# Reading a nanobody interface against a HigA antidote

The target is a HigA family addiction module antidote from Alphaproteobacteria, possibly a single domain of it: MSDVAKLLKVSRQTLHAILREEAPVTPAMALRLGKLCGNGPDLWVNLQARYDLARLATELEDELATIPTLNAA

The starting nanobody is: EVQLVESGGGQVETGGSLRLSCQASGSTDDIYEMAWFRQRPGKEREFVATILLISGLTTYGSSVKGRFTISRDNAKSTVYLQMNSLKPEDTAVYYCYALTVDKISWGQGTQVTVSS

Computed backbone of the complex, before any changes:
């Protein structure tokens, strides 16, 4: 059995935080996770993007309310 | 430790469907990813599908995309693989795995046989 955190070159605490979406997934970590899990880096990059968008949607809520949606000519 | 039990394998005709299940037991609170791999006769294990248990994000191997769907139960201790439009090339032993910070755990596999 391999020590997953050691193979990924991070502490166990850091890996928990990443996988719980409490810390960022860098491109380097996405490559490591994608290699380890055999599913490529894109899934892990998409995880970070979803986290950032959810956080920023909350942070920018008032600003976004002032931006119209262009749905009619 | 995490123990994984696959079920739902069997024999089906070309074009048919099967649904595989993988139930995790033991220390399941820190399982972050579950996935399916398969091993076709004479081939290496190959990636089939992954689901991230917190976000629900999925990805698929190119040979199964559009035909297979991975999903999870509400408790996030069981994952499913819905396999539609099955082909003889899908004949394999299907393995479930689970990722924790300590290790990747594998099930013993379930046989899927697609007859022509």
């Amino acid at each position: 059995m391999s020590d997953v955190a050691k193979l990924l070159k991070v502490s166990r605490q850091t890996l928990h935080a990443i996988l719980r979406e409490e810390a960022p997934v860098t491109p380097a970590m996405a490559l490591r996770l994608g290699k380890l899990c055999g599913n490529g880096p894109d899934l892990w990059v998409n995880l970070q993007a979803r986290y950032d968008l959810a956080r920023l949607a909350t942070e920018l809520e008032d600003e976004l309310a002032t931006i119209p949606t262009l749905n009619a000519a | 430790e995490v123990q994984l039990v696959e079920s739902g394998g069997g024999q089906v005709e070309t074009g048919g469907s099967l649904r595989l299940s993988c139930q995790a037991s033991g220390s399941t609170d820190d399982i972050y990813e579950m996935a399916w791999f398969r091993q076709r006769p004479g081939k290496e294990r190959e990636f089939v599908a992954t689901i991230l248990l917190i976000s629900g994000l999925t990805t698929y191997g190119s040979s199964v995309k559009g035909r297979f769907t991975i999903s999870r139960d509400n408790a996030k201790s069981t994952v499913y693989l819905q396999m539609n439009s099955l082909k003889p090339e899908d004949t394999a032993v299907y393995y479930c795995y689970a990722l924790t910070v300590d290790k990747i755990s594998w099930g013993q596999g379930t046989q899927v046989t697609v007859s022509s």

The site is mostly helical, combining hydrophobic target residues such as Leu19, Leu43 and Trp44 with polar ones such as Arg12, Arg20 and Asn39. Residues are numbered sequentially, without an antibody scheme. All structures and binding changes here are computed, not measured in the lab.

Each mutant is compared with the baseline, the best design so far. Swaps always name binder positions.

## L57R

Problem: Would you expect L57R to help this binder engage the target?

Solution: No, it should hinder engagement severely. Leu57 in CDR2 rests against target Asn46, Leu47 and Arg50. The mutant has no reliable pose, but arginine plausibly spoils that packing and repels Arg50.

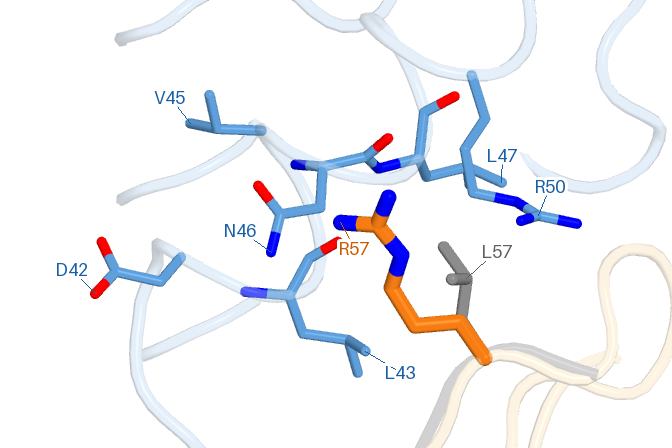
L57R overlaid on the baseline pose near target Asn46, Leu47 and Arg50, with the old side chain gray, the new orange and the target blue. In every panel, a dashed line is a polar contact in that particular model; the text follows the consensus of the predictions, so the two can differ.

## E33L/I54L

Problem: Is binding diminished in the E33L/I54L mutant?

Solution: No, predicted binding is about the same. In CDR1, Leu33 keeps glutamate's contact with target Trp44 but drops its Cys37 contact and Asn39 hydrogen bond. In CDR2, Leu54 meets target Arg20 as isoleucine does. Binder Asp30 lets go of His16 and Arg20. Neither swap is kept.

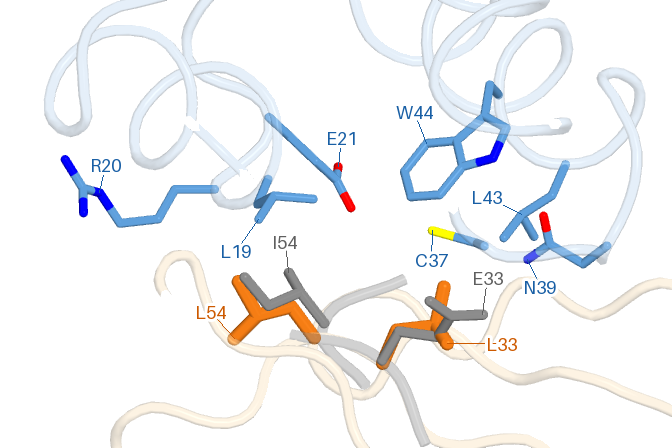
E33L/I54L near target Arg20, Cys37, Asn39 and Trp44.

## Y32I

Problem: By your best estimate, does Y32I strengthen, weaken or preserve binding?

Solution: It weakens it greatly, by this estimate. Tyr32 in CDR1 lies against target His16, Leu19 and Arg20, hydrogen bonding to both polar residues. Isoleucine lacks the ring and hydroxyl, which may explain why placement becomes uncertain.

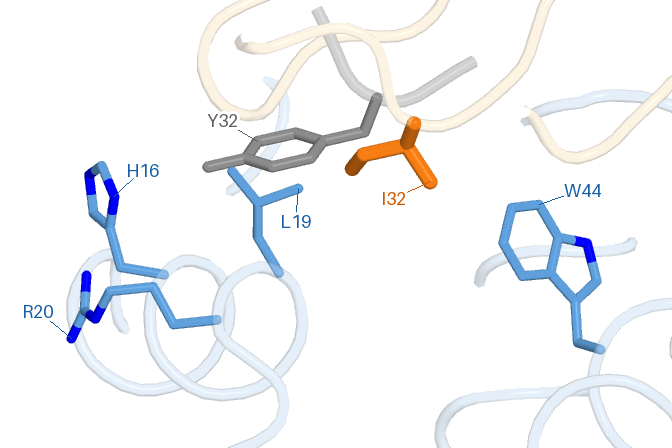
Y32I beside target His16, Leu19 and Arg20.

## T59Y

Problem: Would you expect T59Y to improve engagement?

Solution: No, it should hinder it. Thr59 in CDR2 touches target Leu43. The mutant cannot be placed confidently; perhaps the ring is too large here.

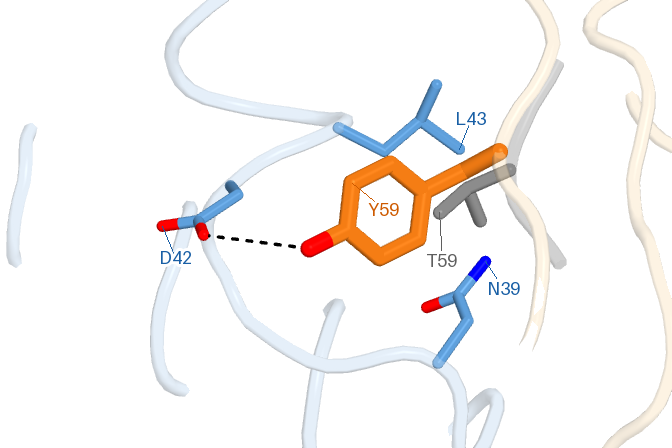
T59Y near target Asn39, Asp42 and Leu43.

## L53G/K103Y

Problem: Does L53G/K103Y diminish binding?

Solution: Yes, predicted binding falls. Position 53 in CDR2 makes no lasting target contact either way, and position 103 in CDR3 goes from grazing Ser2 and Val4 to grazing only Val4. Binder Val101 gains target Arg12, but Asp30 disengages and Tyr32 loses its Arg20 hydrogen bond. Glycine might loosen the loops, though neither swap is isolated.

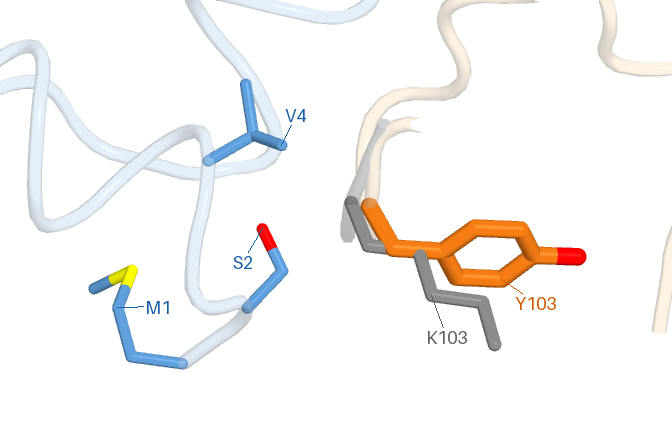
K103Y near target Ser2 and Val4.

## L52N

Problem: Does L52N strengthen, weaken or preserve binding?

Solution: It is predicted to weaken it sharply. Leu52 in CDR2 covers target Leu43, Trp44 and Leu47. No dependable pose emerges with asparagine, whose polar amide probably suits this hydrophobic patch poorly.

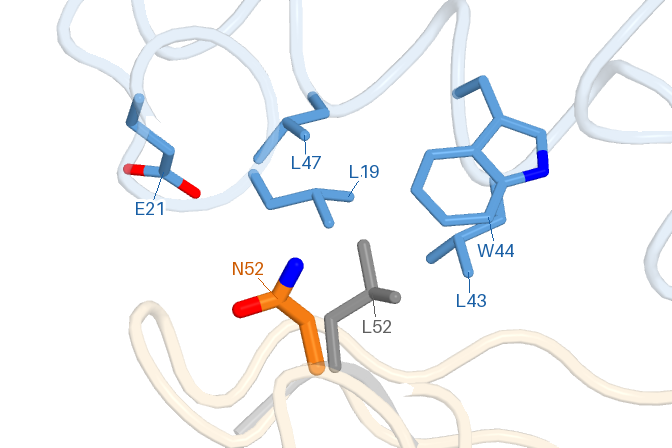
L52N facing target Leu43, Trp44 and Leu47.

## E33L/Y97Q

Problem: Would you expect E33L/Y97Q to help the binder engage?

Solution: Yes, it should help. Leu33 again keeps only target Trp44, while Gln97 in CDR3 preserves tyrosine's hydrogen bond to the Cys37 backbone. Binder Ser55 gains a hydrogen bond to target Glu21 and Leu99 reaches Leu19, although Asp30 disengages. Removing charge beside Trp44 and trimming a ring may improve the fit. Both swaps enter the baseline.

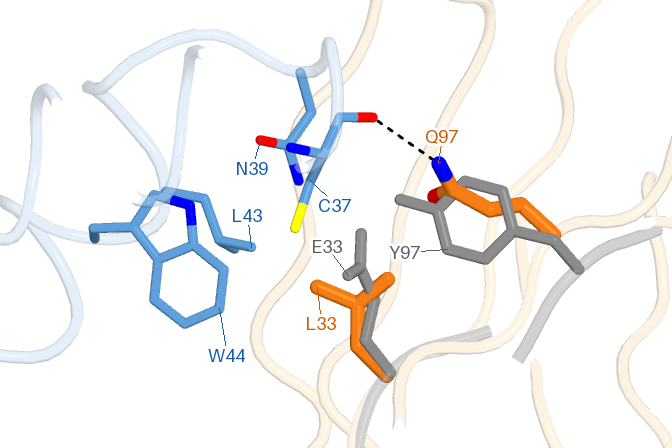
E33L/Y97Q near target Cys37, Asn39 and Trp44.

## L99Y/V101I

Problem: Is binding diminished in the L99Y/V101I mutant?

Solution: Yes, greatly, according to the prediction. Both swaps enlarge CDR3 residues. Tyr99 trades target Val4 for Leu36. Ile101 adds Arg12 and Leu19 contacts but loses valine's backbone hydrogen bonds to Val4 and Ala5. Binder Tyr32, Gln97 and Asp102 also lose hydrogen bonds, suggesting that the extra bulk displaces the loop.

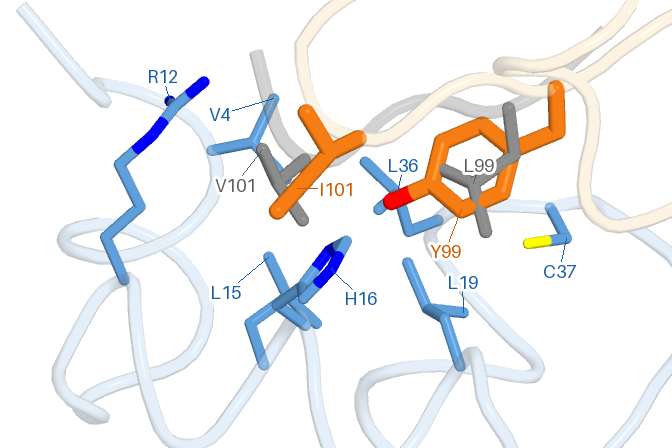
L99Y/V101I among target Val4, Arg12, Leu19 and Leu36.

## Q97Y

Problem: What is your estimate for Q97Y: stronger, weaker or preserved binding?

Solution: Weaker, by this estimate. The restored tyrosine keeps the backbone hydrogen bond and presses against target Cys37, but binder Ile104 loses target Leu36. This reversal isolates position 97: alongside Leu33, glutamine is preferred, perhaps because it makes the bond with less crowding.

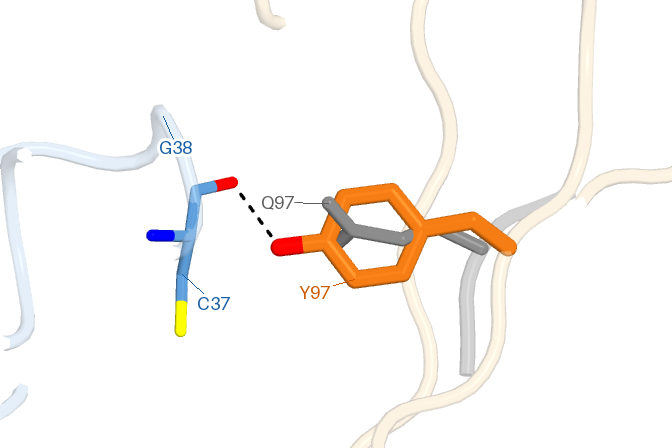
Q97Y beside target Cys37 and Gly38.

## T50S

Problem: Would you expect T50S to aid engagement?

Solution: Yes, it should. In the baseline, Thr50 of CDR2 simply leans on target Asn39 and Leu43. Serine hydrogen bonds to Asn39 instead, and binder Ser55 gains contact with Arg50. Dropping the methyl may free the hydroxyl to orient better. Ser50 joins the baseline.

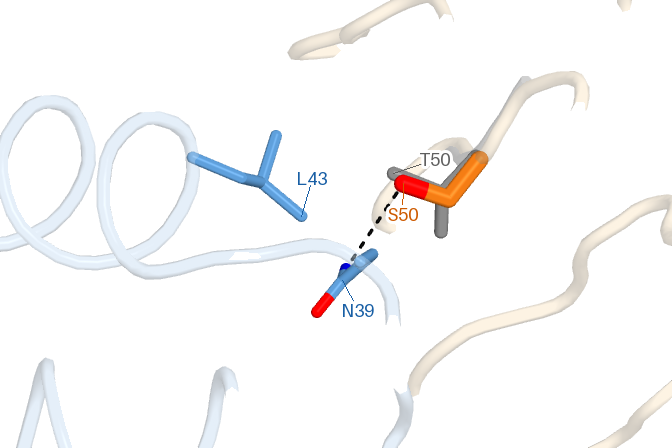
T50S beside target Asn39 and Leu43.

## L33V

Problem: Is binding diminished by L33V?

Solution: Yes, it is predicted to decline. Valine still touches target Trp44, but binder Leu52 shifts from Leu43 and Trp44 toward Glu21. Binder Leu57 picks up Leu43, and Ser55 leaves Arg50. The shorter, beta-branched side chain may support CDR2's packing less well.

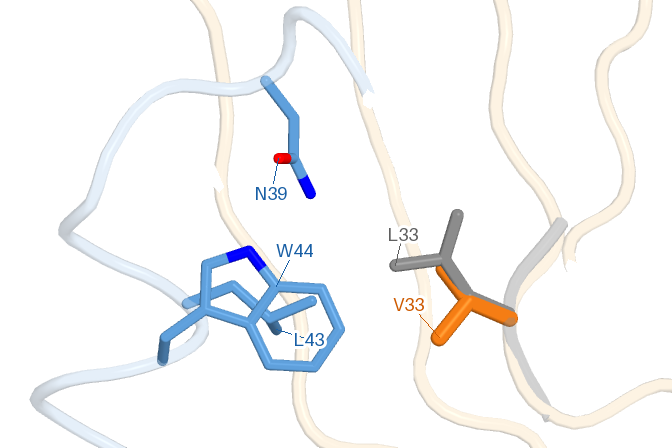
L33V near target Leu43 and Trp44.

## Y32V/L99I

Problem: Does Y32V/L99I strengthen, weaken or preserve binding?

Solution: It weakens it heavily, by this estimate. Val32 retains only target Leu19, giving up His16 and Arg20. Ile99 retains only Cys37, giving up Val4, Leu19 and Trp44. Binder Gln97 and Ile104 also detach from Cys37. Both replacements seem short on reach, and either could contribute.

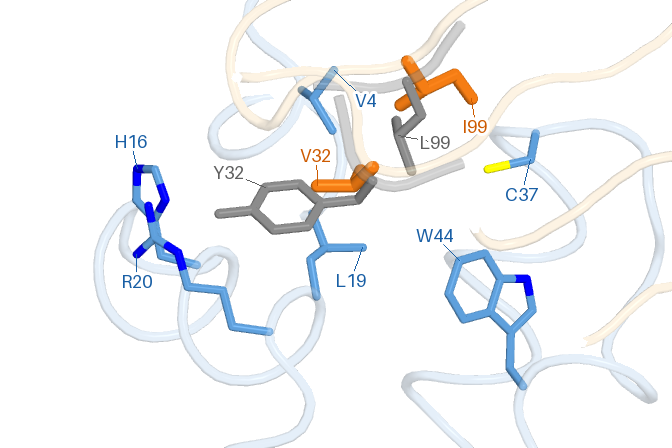
Y32V/L99I among target His16, Leu19, Arg20 and Cys37.

## I54L/L99M

Problem: Would you expect I54L/L99M to help engagement?

Solution: Yes, it should help. Leu54 stays against target Arg20. Met99 keeps Val4, Leu19 and Cys37 while releasing Trp44, and binder Leu33 gains Cys37. Flexible methionine may fit this hydrophobic spot more comfortably, though neither swap is tested alone. Both pass into the baseline.

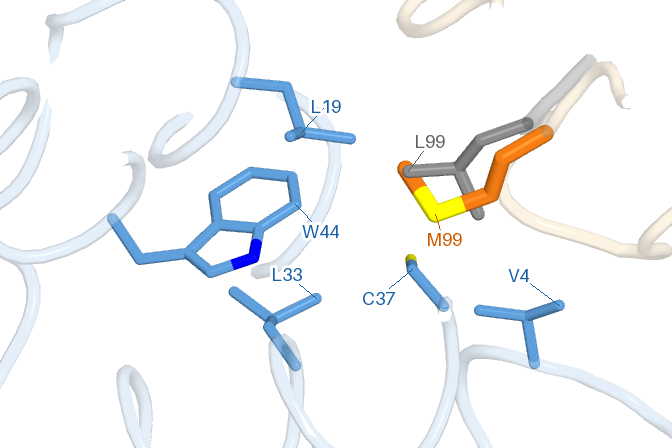
L99M among target Val4, Leu19, Cys37 and Trp44.

## T59I/I104T

Problem: Does T59I/I104T diminish binding?

Solution: Yes, the predicted loss is large, and the pose is unresolved. Thr59, against target Leu43, becomes larger and loses its hydroxyl. Ile104 in CDR3, against target Leu36 and Cys37, becomes smaller and polar. Either could disturb packing.

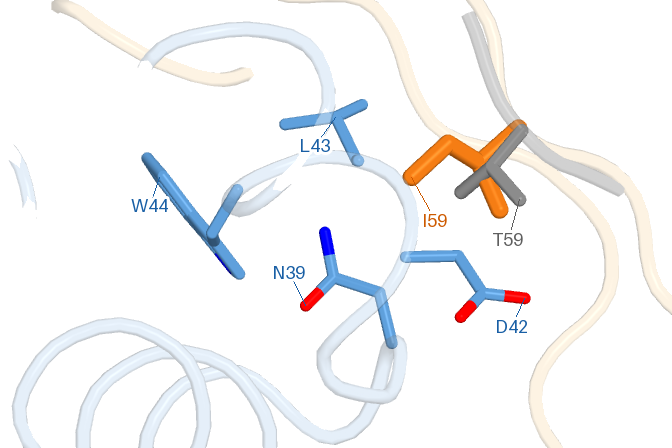
T59I overlaid on the baseline pose near target Asn39, Asp42 and Leu43.

## L52P/V101N

Problem: Is binding strengthened, weakened or preserved by L52P/V101N?

Solution: Strongly weakened, by this estimate, with no trustworthy pose. Proline removes leucine's reach toward target Leu43, Trp44 and Leu47 and may distort CDR2. Asparagine puts a polar group where valine meets target Leu15 and His16. Their effects cannot be separated.

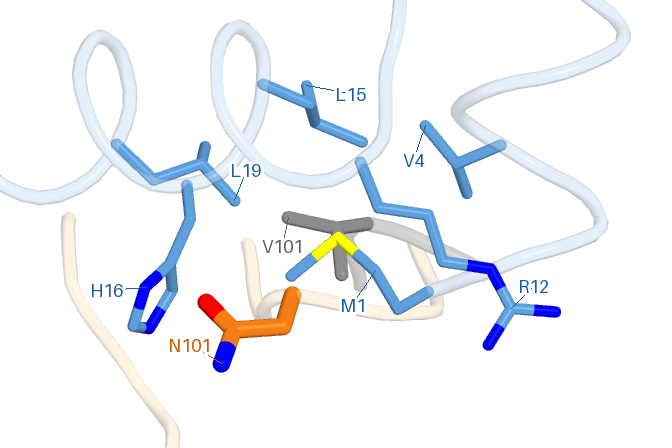
V101N near target Arg12, Leu15 and His16.

## L33I/D102S

Problem: Would you expect L33I/D102S to help this binder engage?

Solution: No, it should hinder engagement markedly. Ile33 keeps target Trp44 but loses Cys37, and binder Ser55 leaves Arg50. In CDR3, Ser102 retains the backbone hydrogen bond to target Val4 and removes a like-charge encounter with Asp3, but forfeits the Arg12 salt bridge. That bridge may outweigh the repulsion, although beta-branching at position 33 could also contribute.

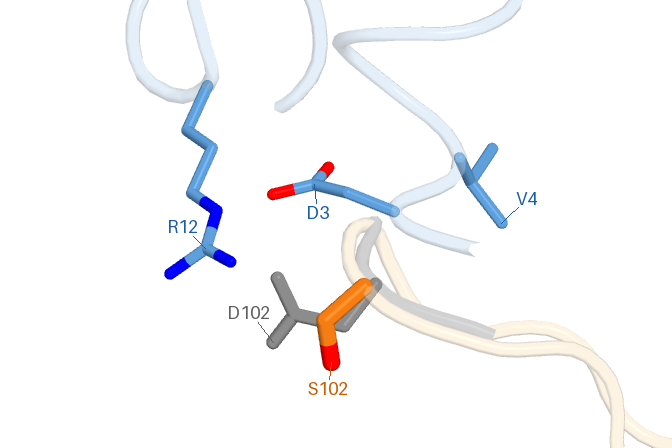
D102S near target Asp3, Val4 and Arg12.

## What this target wants

The best design carries E33L/T50S/I54L/Y97Q/L99M and is predicted to bind far better than the start, with a confidently modelled interface: EVQLVESGGGQVETGGSLRLSCQASGSTDDIYLMAWFRQRPGKEREFVASILLLSGLTTYGSSVKGRFTISRDNAKSTVYLQMNSLKPEDTAVYYCQAMTVDKISWGQGTQVTVSS

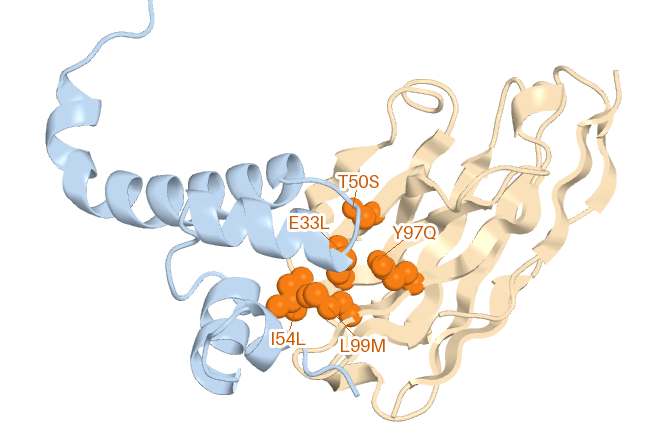
The final complex, with the target pale blue, the binder pale orange and the changed side chains as orange spheres.

The predictions favor a hydrophobic centre: binder Leu33, Leu52 and Leu57 along target Trp44, Leu43 and Leu47, and Met99, Val101 and Ile104 over Val4, Leu15, Leu19, Leu36 and Cys37. Around it, they favor well-placed polar groups: binder Tyr32 at target His16 and Arg20, Ser50 at Asn39, and Gln97 at the Cys37 backbone.

They disfavor asparagine at binder position 52, arginine at 57, valine at 33, tyrosine at 59 or 97, and aliphatic replacements for Tyr32. Paired swaps suggest, less firmly, keeping Asp102 opposite target Arg12 and avoiding extra bulk at 99 and 101, where preserving the loop's hydrogen bonds appears to matter more than adding contacts.